# Designing a minibinder against Pneumocystis phosphoglycerate mutase

The target was phosphoglycerate mutase from Pneumocystis.

Target sequence: MRVILIRHGETDFNKNHRLQGSLDIPLNEKGKEQSLKLLKRLSTLEIDKIFCSNLIRARDTIEPFLKSKGNITCEYYEELQENCLGKLNGLTWEEINLKLKEENKTLDDYGENKKKFISRIMKFWKKKIIPIRNEISTLIVITHGGYIVTLVSHLVKLGFLDIPEGIKINGPPKNCSMSVIDIRDELLYDLLSYSDDIHLSS

Starting minibinder sequence: MDFDEEELKEIEEAVEEVKELLGDSGIDEEYIREAVEISYLFMIANDGEEINPELIKRLLEENGDLEEFKRKMKELGLKGELN

The two are predicted to dock like this:
């Protein structure tokens, strides 16, 4: 089964380098344009099913494609949301670092700690994605930047995923980009691409 | 691997527990440490459960290298058998 991980389109918080977390921030105008370019690329693929974060920026990223196709099953999950940042939502990294220093706290004191975020991601992979690997050929997953980089990084650390020469994991993938995992069996996967945004160039 | 200070403390405590359970097994301390670190990552990935020193001991005694240890952890994790 091929899993195509898509980061939602751009929001104004992305443009202004503000963390969004569980805030329901909509696509900006560029994000809406990206969703239309994504529609064109997805229309060249045979897609069996879509899992989507229930946050509006994720829903609106896939909505043009869903309207154009009419019959693809799309399931919405809270489990596909970005890391919950609690009171840090809406801050820049600079503002967060200052607040943590002033309060003598860490990111784990706010919202969903690192362990809980990883556990939620890996639980969804184990319980929702892996079980359908022999039922369908192509799954789209619309989610968030922190989600995708955390999933891919932990699949590598746990030994499920190999990174081929020429692919670099330098942080979250680009908005509206594709990162593709090929599940050969339940224990062994391949990363075919990371942060591929070729559809946005035209 | 980048572990924070709290994580390193938890890992070091589990390393000492595993060493006590193994006794004079002749198993290399660096291998024990690597196995504990990998087990920690698997426990986080499996609902934030605690490190299981008894499981680590058994797998270290049964498997000659870290690659086989990791393969066994993957199988157990997918089956929900890391406890």
């Amino acid at each position: 089964m091929r899993v195509i991980l898509i980061r939602h389109g751009e929001t104004d918080f992305n443009k202004n380098h503000r963390l969004q977390g569980s805030l329901d921030i909509p696509l900006n105008e560029k994000g809406k344009e990206q969703s239309l370019k994504l529609l064109k690329r997805l229309s060249t693929l045979e897609i069996d099913k879509i899992f989507c974060s229930n946050l509006i920026r994720a829903r609106d990223t896939i909505e043009p494609f869903l309207k154009s196709k009419g019959n693809i099953t799309c399931e919405y999950y809270e489990e596909l949301q970005e890391n919950c940042l609690g009171k840090l939502n809406g801050l820049t990294w600079e503002e967060i670092n200052l607040k943590l220093k002033e309060e003598n706290k860490t990111l784990d004191d706010y919202g969903e700690n690192k362990k809980k975020f990883i556990s939620r991601i890996m639980k969804f992979w184990k319980k929702k994605i892996i079980p359908i690997r022999n039922e369908i050929s192509t799954l789209i997953v619309i989610t968030h930047g922190g989600y995708i980089v955390t999933l891919v990084s932990h699949l590598v650390k746990l030994g499920f995923l190999d990174i081929p020469e020429g692919i670099k994991i330098n942080g979250p993938p680009k908005n509206c980009s594709m990162s593709v995992i090929d599940i050969r069996d339940e224990l062994l996967y391949d990363l075919l691409s990371y942060s591929d945004d070729i559809h946005l160039s035209s | 691997m980048d572990f924070d200070e709290e994580e390193l403390k938890e890992i070091e405590e589990a390393v000492e527990e595993v060493k006590e359970l193994l006794g004079d097994s002749g198993i290399d301390e660096e291998y024990i440490r690597e196995a504990v670190e990998i087990s920690y990552l698997f426990m986080i990935a499996n609902d934030g459960e605690e490190i299981n020193p008894e499981l680590i001991k058994r797998l270290l005694e049964e498997n000659g290298d870290l690659e086989e240890f990791k393969r066994k952890m993957k199988e157990l994790g997918l089956k929900g058998e890391l406890n």

All structures and binding outcomes described here were predicted by computer, and none was measured.

## The helix 2 and helix 4 faces

The first mutant combined Ile44Ser with Lys74Met and was predicted to diminish binding sharply. In the starting binder, Ile44 on helix 2 lay against target Lys115 and Ile118. Lys74 on helix 4 rested on target Gly159 and Phe160 and hydrogen-bonded to the backbone of Gly159 and Leu187. The mutant could not be placed reliably on the target, so its contacts were unknown. Serine would offer less nonpolar surface and methionine could not donate those hydrogen bonds, but this pair alone did not separate the effects. The starting design remained the parent sequence.

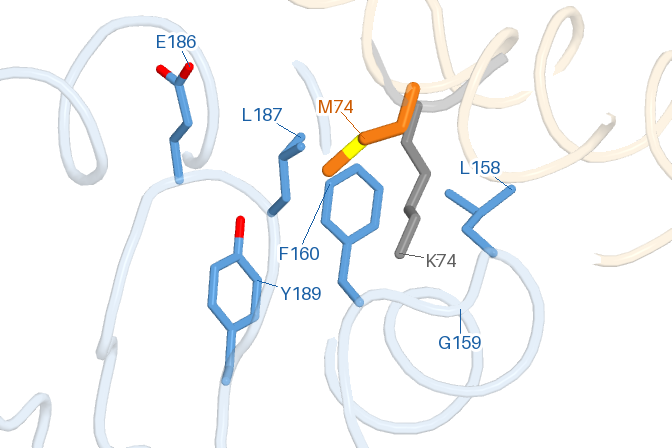
Lys74Met, laid onto the parent's pose near target Leu158, Gly159, Phe160 and Leu187, with the old side chain gray, the new one orange and target residues blue. The close-ups each come from a single predicted structure, whose polar contacts are dashed; a bond that most other predictions lack is treated as absent in the text.

Phe42His with Glu75Phe was computed to be favorable, and this mutant became the parent sequence. His42 on helix 2 sat against target Leu158, as the phenylalanine had, while Phe75 on helix 4 only grazed target Leu187, against which the glutamate had packed. Elsewhere, binder Ala45 gained contact with target Leu158, and binder Leu78 with target Lys126. The benefit may have come from a small shift in how the helices were seated, though neither substitution could be credited individually.

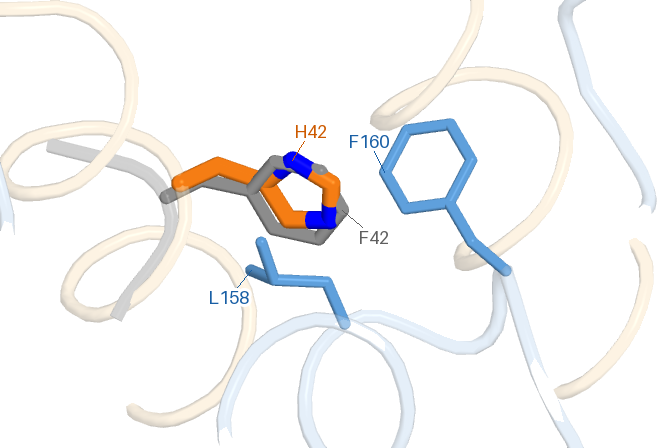
Phe42His beside target Leu158 and Phe160.

Lys74Met on its own left predicted binding essentially unchanged and was not kept. Methionine gave up the hydrogen bonds to the target backbone, but stayed against Gly159 and Phe160 and added packing with Leu187, which perhaps compensated. This made Ile44Ser the likelier cause of the first mutant's loss, although the parent sequence had since changed.

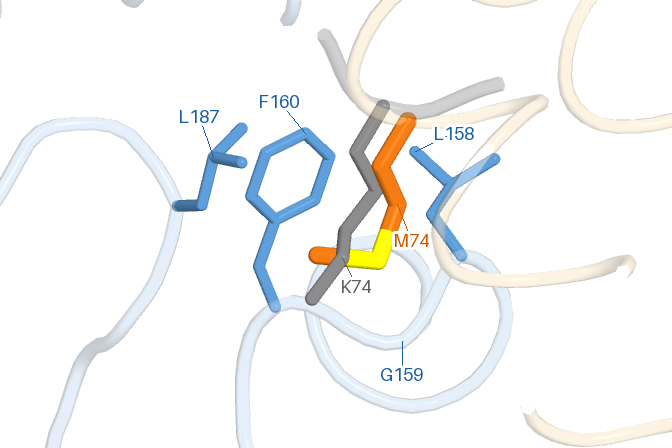
Lys74Met among target Leu158, Gly159, Phe160 and Leu187.

Pairing Glu67Lys with Lys74Met was also computed to be neutral, and the parent sequence stood. Binder position 67, on helix 4, made no lasting contact with either charge. Met74 again traded hydrogen bonds for packing, this time reaching target Leu158 as well. A salt bridge appeared between binder Lys79 and target Glu186, with no evident net benefit.

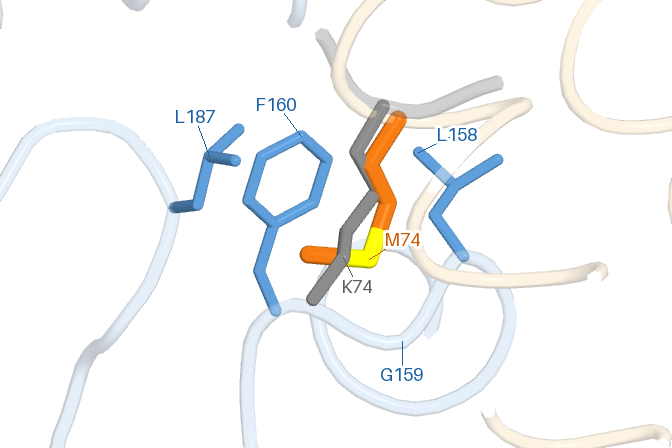
Lys74Met in the double mutant, with target Leu158, Gly159, Phe160 and Leu187.

Phe75Val made no appreciable difference to predicted binding and was set aside. The smaller valine settled against target Leu187, which the ring had only brushed, while binder Ala45 lost its contact with target Leu158. Those changes may have offset each other; in any case, an aromatic ring appeared unnecessary here.

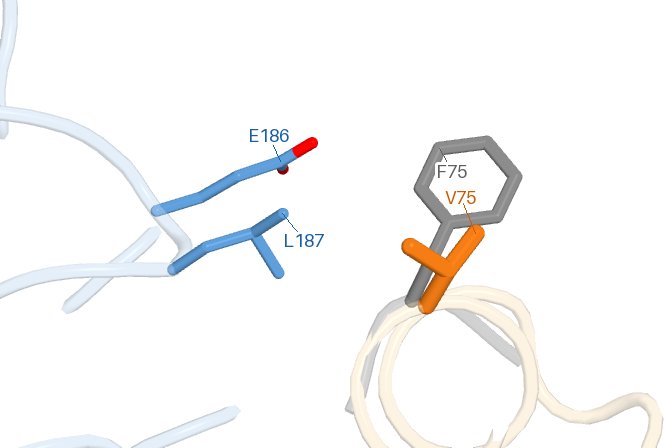
Phe75Val next to target Glu186 and Leu187.

## The polar edge at target Lys114, Lys115 and Ser119

The mutant carrying Asp4Glu and Asp47His was computed to be unfavorable and was dropped. Both positions lay in binder loops. Asp4 had been close to the like-charged target Asp108, whereas Glu4 had no consistent partner. Asp47 had hydrogen-bonded to target Ser119, which His47 scarcely reached, and the salt bridge from binder Glu7 to target Lys114 also disappeared. These polar losses plausibly outweighed any relief of repulsion at position 4.

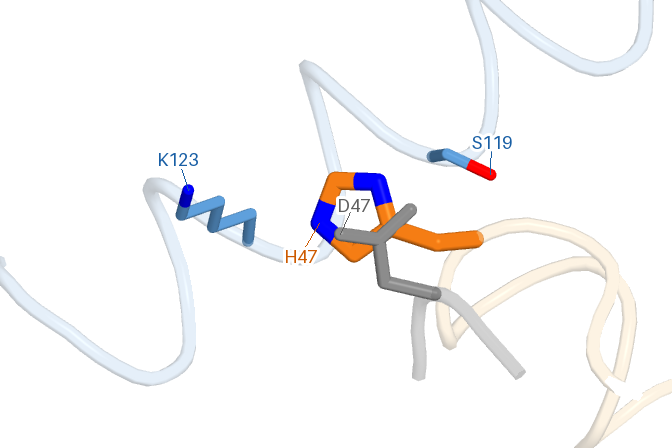
Asp47His near target Ser119 and Lys123.

With Glu7Asp on helix 1, predicted binding held level, so the parent sequence kept its glutamate. Glu7 had formed a salt bridge with target Lys114 and leaned on Lys115; the shorter aspartate paired with Lys115 instead. Binder Asp47 also gained a backbone hydrogen bond with target Ser119. The adjacent lysines seemed able to accommodate an acid of either length.

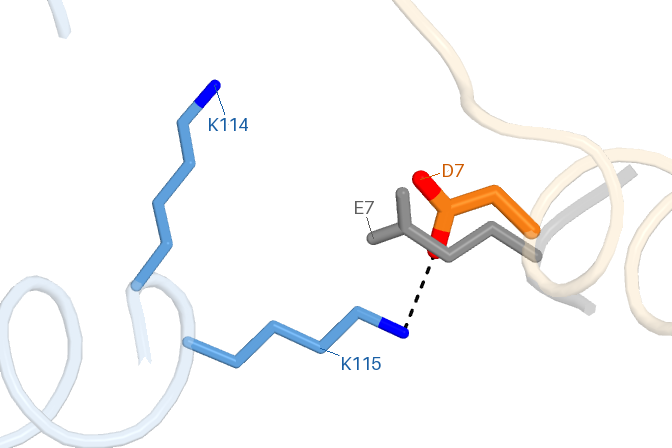
Glu7Asp beside target Lys114 and Lys115.

## The end of helix 4

Gly77Pro was computed to be strongly unfavorable and was discarded. The backbone of binder Gly77 had hydrogen-bonded to target Lys126, and the mutant yielded no dependable bound arrangement. Proline lacks an amide hydrogen, restricts the backbone and adds bulk where glycine has none, so it probably distorted this part of helix 4.

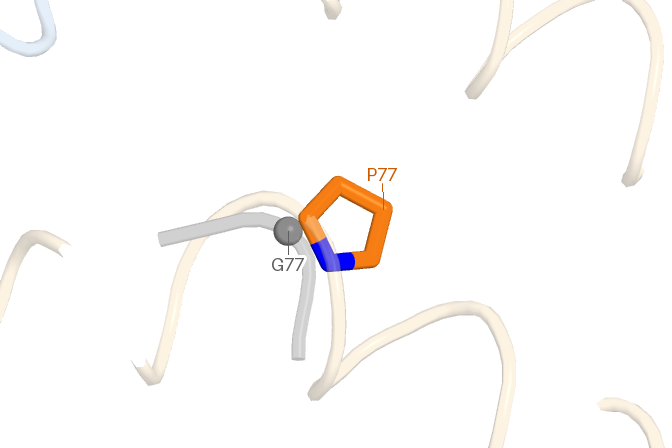
Gly77Pro in the binder, with no target residue near enough to be drawn.

Lys74Glu together with Leu78Pro was predicted to diminish binding greatly, and neither was retained. Binder Leu78 had nestled among target Lys126, Phe160, Glu186 and Leu187, close to the backbone groups bound by Lys74. The mutant's position on the target was too uncertain to interpret. Glutamate would be a poor partner for backbone carbonyls, and proline could both disrupt the helix and remove the leucine's packing, so either or both might have been responsible.

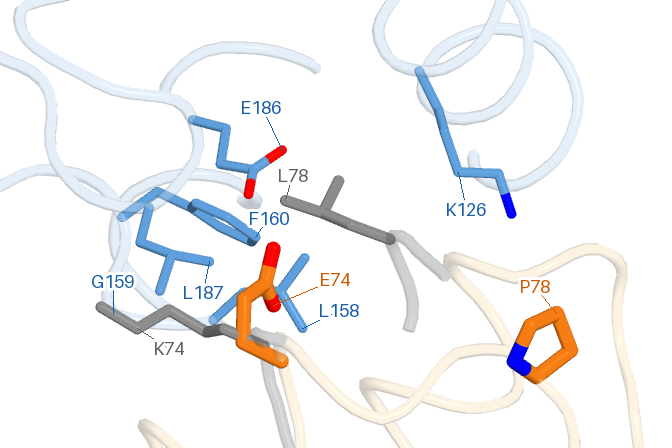
Lys74Glu and Leu78Pro, laid onto the parent's pose near target Lys126, Gly159, Phe160, Glu186 and Leu187.

## The binder's amino terminus and helix 1

Asp4Met with Glu10Arg was predicted to diminish binding, leaving the parent sequence in place. Met4 removed the like-charge encounter with target Asp108 but found no stable contact of its own. On helix 1, Glu10 had lightly touched target Lys115, and Arg10 now put a positive charge beside that lysine. Repulsion was a reasonable explanation, although both mutants that replaced Asp4 fared worse, so a cost at that position could not be excluded.

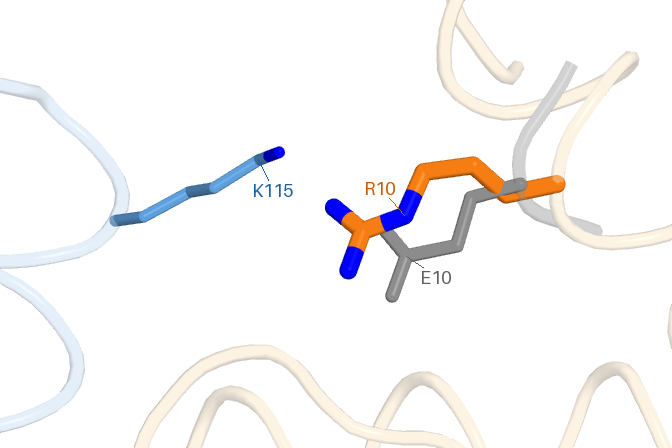
Glu10Arg next to target Lys115.

The computed effect of Asp2Gly was negligible, and it was not carried forward. Asp2, in the binder's opening loop, had only skimmed target Lys114, and glycine made no persistent contact. There was apparently little there to lose.

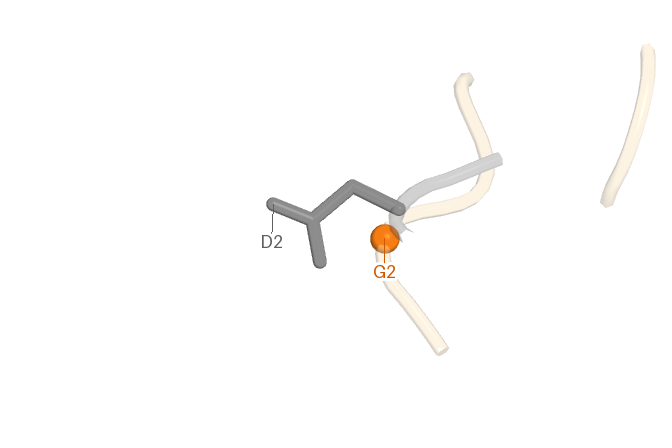
Asp2Gly in the binder, with no target residue within drawing range.

## Around target Leu187, Leu158 and Lys126

Phe75Tyr was predicted neither to boost nor to diminish binding, and phenylalanine stayed. Tyrosine made glancing contact with target Glu186 as well as Leu187, but its hydroxyl brought no hydrogen bond to the target. The salt bridge from binder Lys79 to target Glu186 reappeared, again without an overall gain.

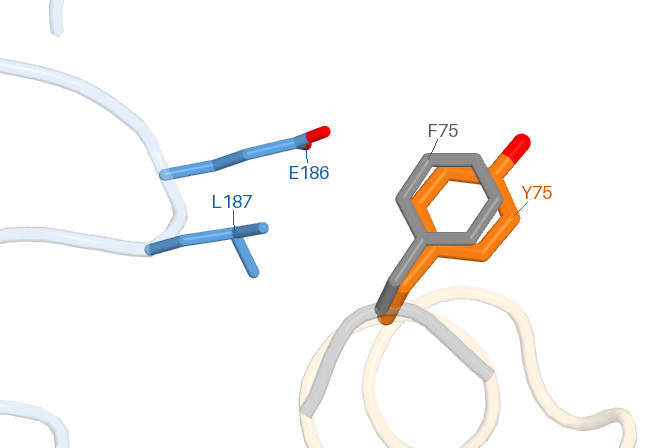
Phe75Tyr beside target Glu186 and Leu187.

Ile38Phe was predicted to boost binding and entered the parent sequence. Isoleucine at this helix 2 position had not engaged the target consistently, whereas the longer phenylalanine lay against target Leu158 and Gly159. Glycine leaves its backbone accessible, so a flat ring could plausibly cover both it and the neighboring leucine. Binder His42 also gained packing with target Phe160, while binder Asp4 no longer sat near target Asp108 and binder Leu78 lost touch with target Lys126. The gain belonged to this single substitution, most likely through the added nonpolar contact.

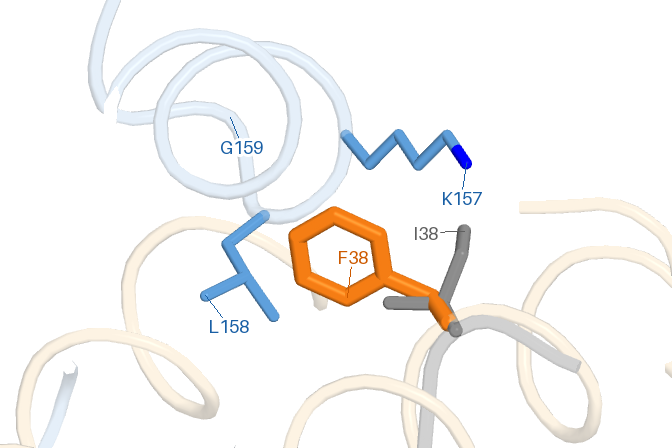
Ile38Phe with target Lys157, Leu158 and Gly159.

The triple mutant Asn46Asp, Asp47Gly and Phe75Ile was computed to be favorable, and all three substitutions passed into the parent sequence. On helix 2, the hydrogen bond from Asn46 to target Lys126 became a salt bridge from Asp46. In the following loop, Asp47 had by then been only marginally in contact with target Ser119, and Gly47 made a backbone hydrogen bond to it. Ile75 packed against target Leu187, as Phe75 had in the preceding parent. Charge pairing and a more pliable loop offered a likely explanation, given the earlier neutral swaps at position 75, but none of the three was tested alone.

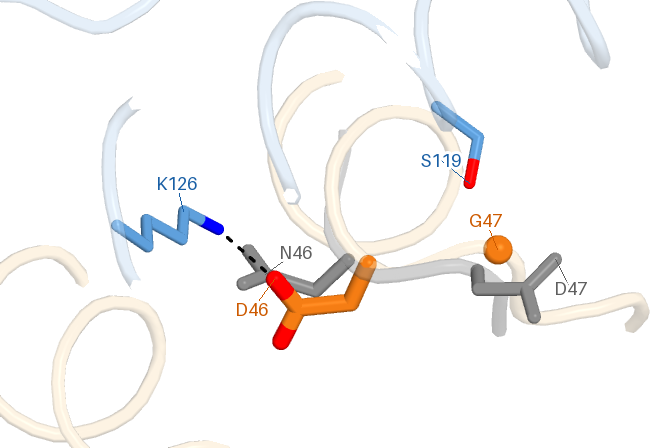
Asn46Asp and Asp47Gly near target Ser119 and Lys126.

His42Tyr with Asp46Glu was predicted to diminish binding substantially and was rejected. Tyr42 preserved the packing against target Leu158 and Phe160 but lost the hydrogen bond that His42 now made to the Leu158 backbone. Glu46 kept the salt bridge with target Lys126. Binder Phe38 and Lys74 both lost their packing against target Gly159, and binder Ala45 came off target Leu158, although binder Leu78 picked up target Leu187. Both new side chains were larger and may have pushed the surfaces out of register. Retaining a salt bridge and ring contacts did not ensure that the surrounding fit survived.

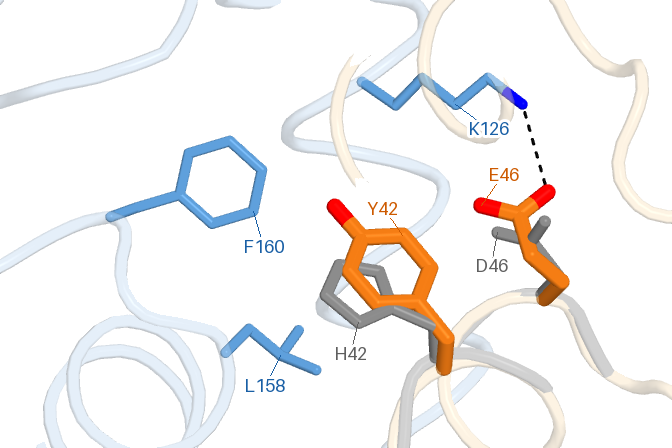
His42Tyr and Asp46Glu with target Lys126, Leu158 and Phe160.

## Helix 4 and the target segment from Lys157 to Phe160

Leu66Ile was computed to be neutral and was not adopted. Neither isomer at this helix 4 position made sustained contact with the target, consistent with a conservative exchange outside the binding surface.

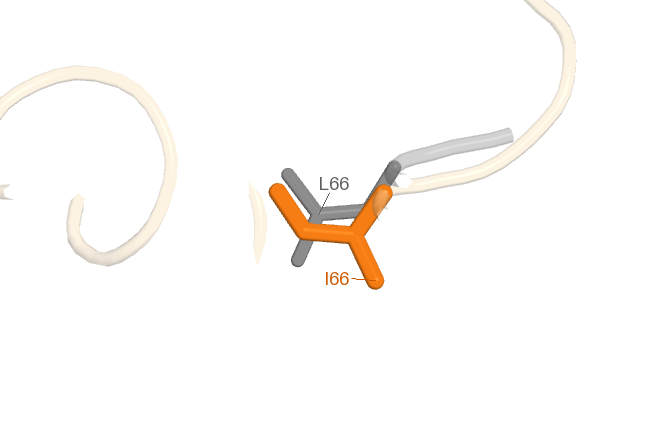
Leu66Ile in the binder, with no target residue close enough to show.

Combining Asp2Ala, Leu41Glu and Lys74Ile was computed to be highly unfavorable, so the parent sequence was retained. Binder position 2 remained disengaged. On helix 2, Glu41 lay against target Lys157 as leucine had, without forming a salt bridge. Ile74 kept the packing with target Gly159 and Phe160 but lost the backbone hydrogen bonds. Binder His42 also parted from target Phe160, binder Asp4 returned to the vicinity of target Asp108, and binder Leu78 gained target Leu187. Since methionine had been tolerated at position 74 in an earlier parent, the missing hydrogen bonds seemed an incomplete explanation. The branched shape of isoleucine, or the cost of partly burying Glu41, may have contributed.

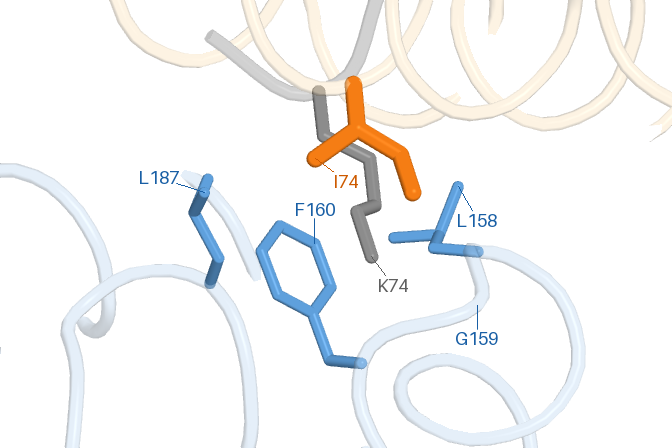
Lys74Ile among target Leu158, Gly159, Phe160 and Leu187.

## The interface as a whole

The best design carried Ile38Phe, Phe42His, Asn46Asp, Asp47Gly and Glu75Ile, which together were predicted to boost binding greatly over the start, with a confidently modelled interface.

Final sequence: MDFDEEELKEIEEAVEEVKELLGDSGIDEEYIREAVEFSYLHMIADGGEEINPELIKRLLEENGDLEEFKRKMKILGLKGELN

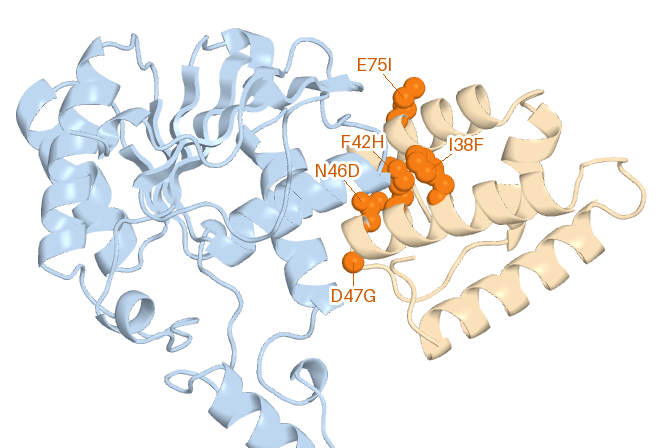
The final complex, with the target pale blue, the binder pale orange and side chains that differ from the start as orange spheres.

The predictions favored a binder whose helix 2 covered the target segment from Lys157 to Phe160, using an aromatic ring at 38, leucine at 41 and a histidine at 42 that both packed and hydrogen-bonded to the backbone. Nonpolar Ile44 and Ala45 extended this face toward target Ile118 and Met122. Around it, the preferred design paired a short acid at 46 with target Lys126, set Gly47 beside target Ser119, and met target Lys115 with Tyr40 and an acid at 7.

On helix 4, the predictions favored keeping Gly77 for its backbone contact with target Lys126 and Leu78 for packing near target Phe160. Binder position 74 accepted lysine or methionine, and position 75 accepted several hydrophobic side chains beside target Leu187. Proline at 77 was the clearest thing to avoid. With less certainty, because they came in combinations, the predictions also argued against serine at 44, proline at 78, glutamate at 41 or 74, isoleucine at 74, histidine at 47, larger side chains at 42 and 46, and a positive charge facing target Lys115.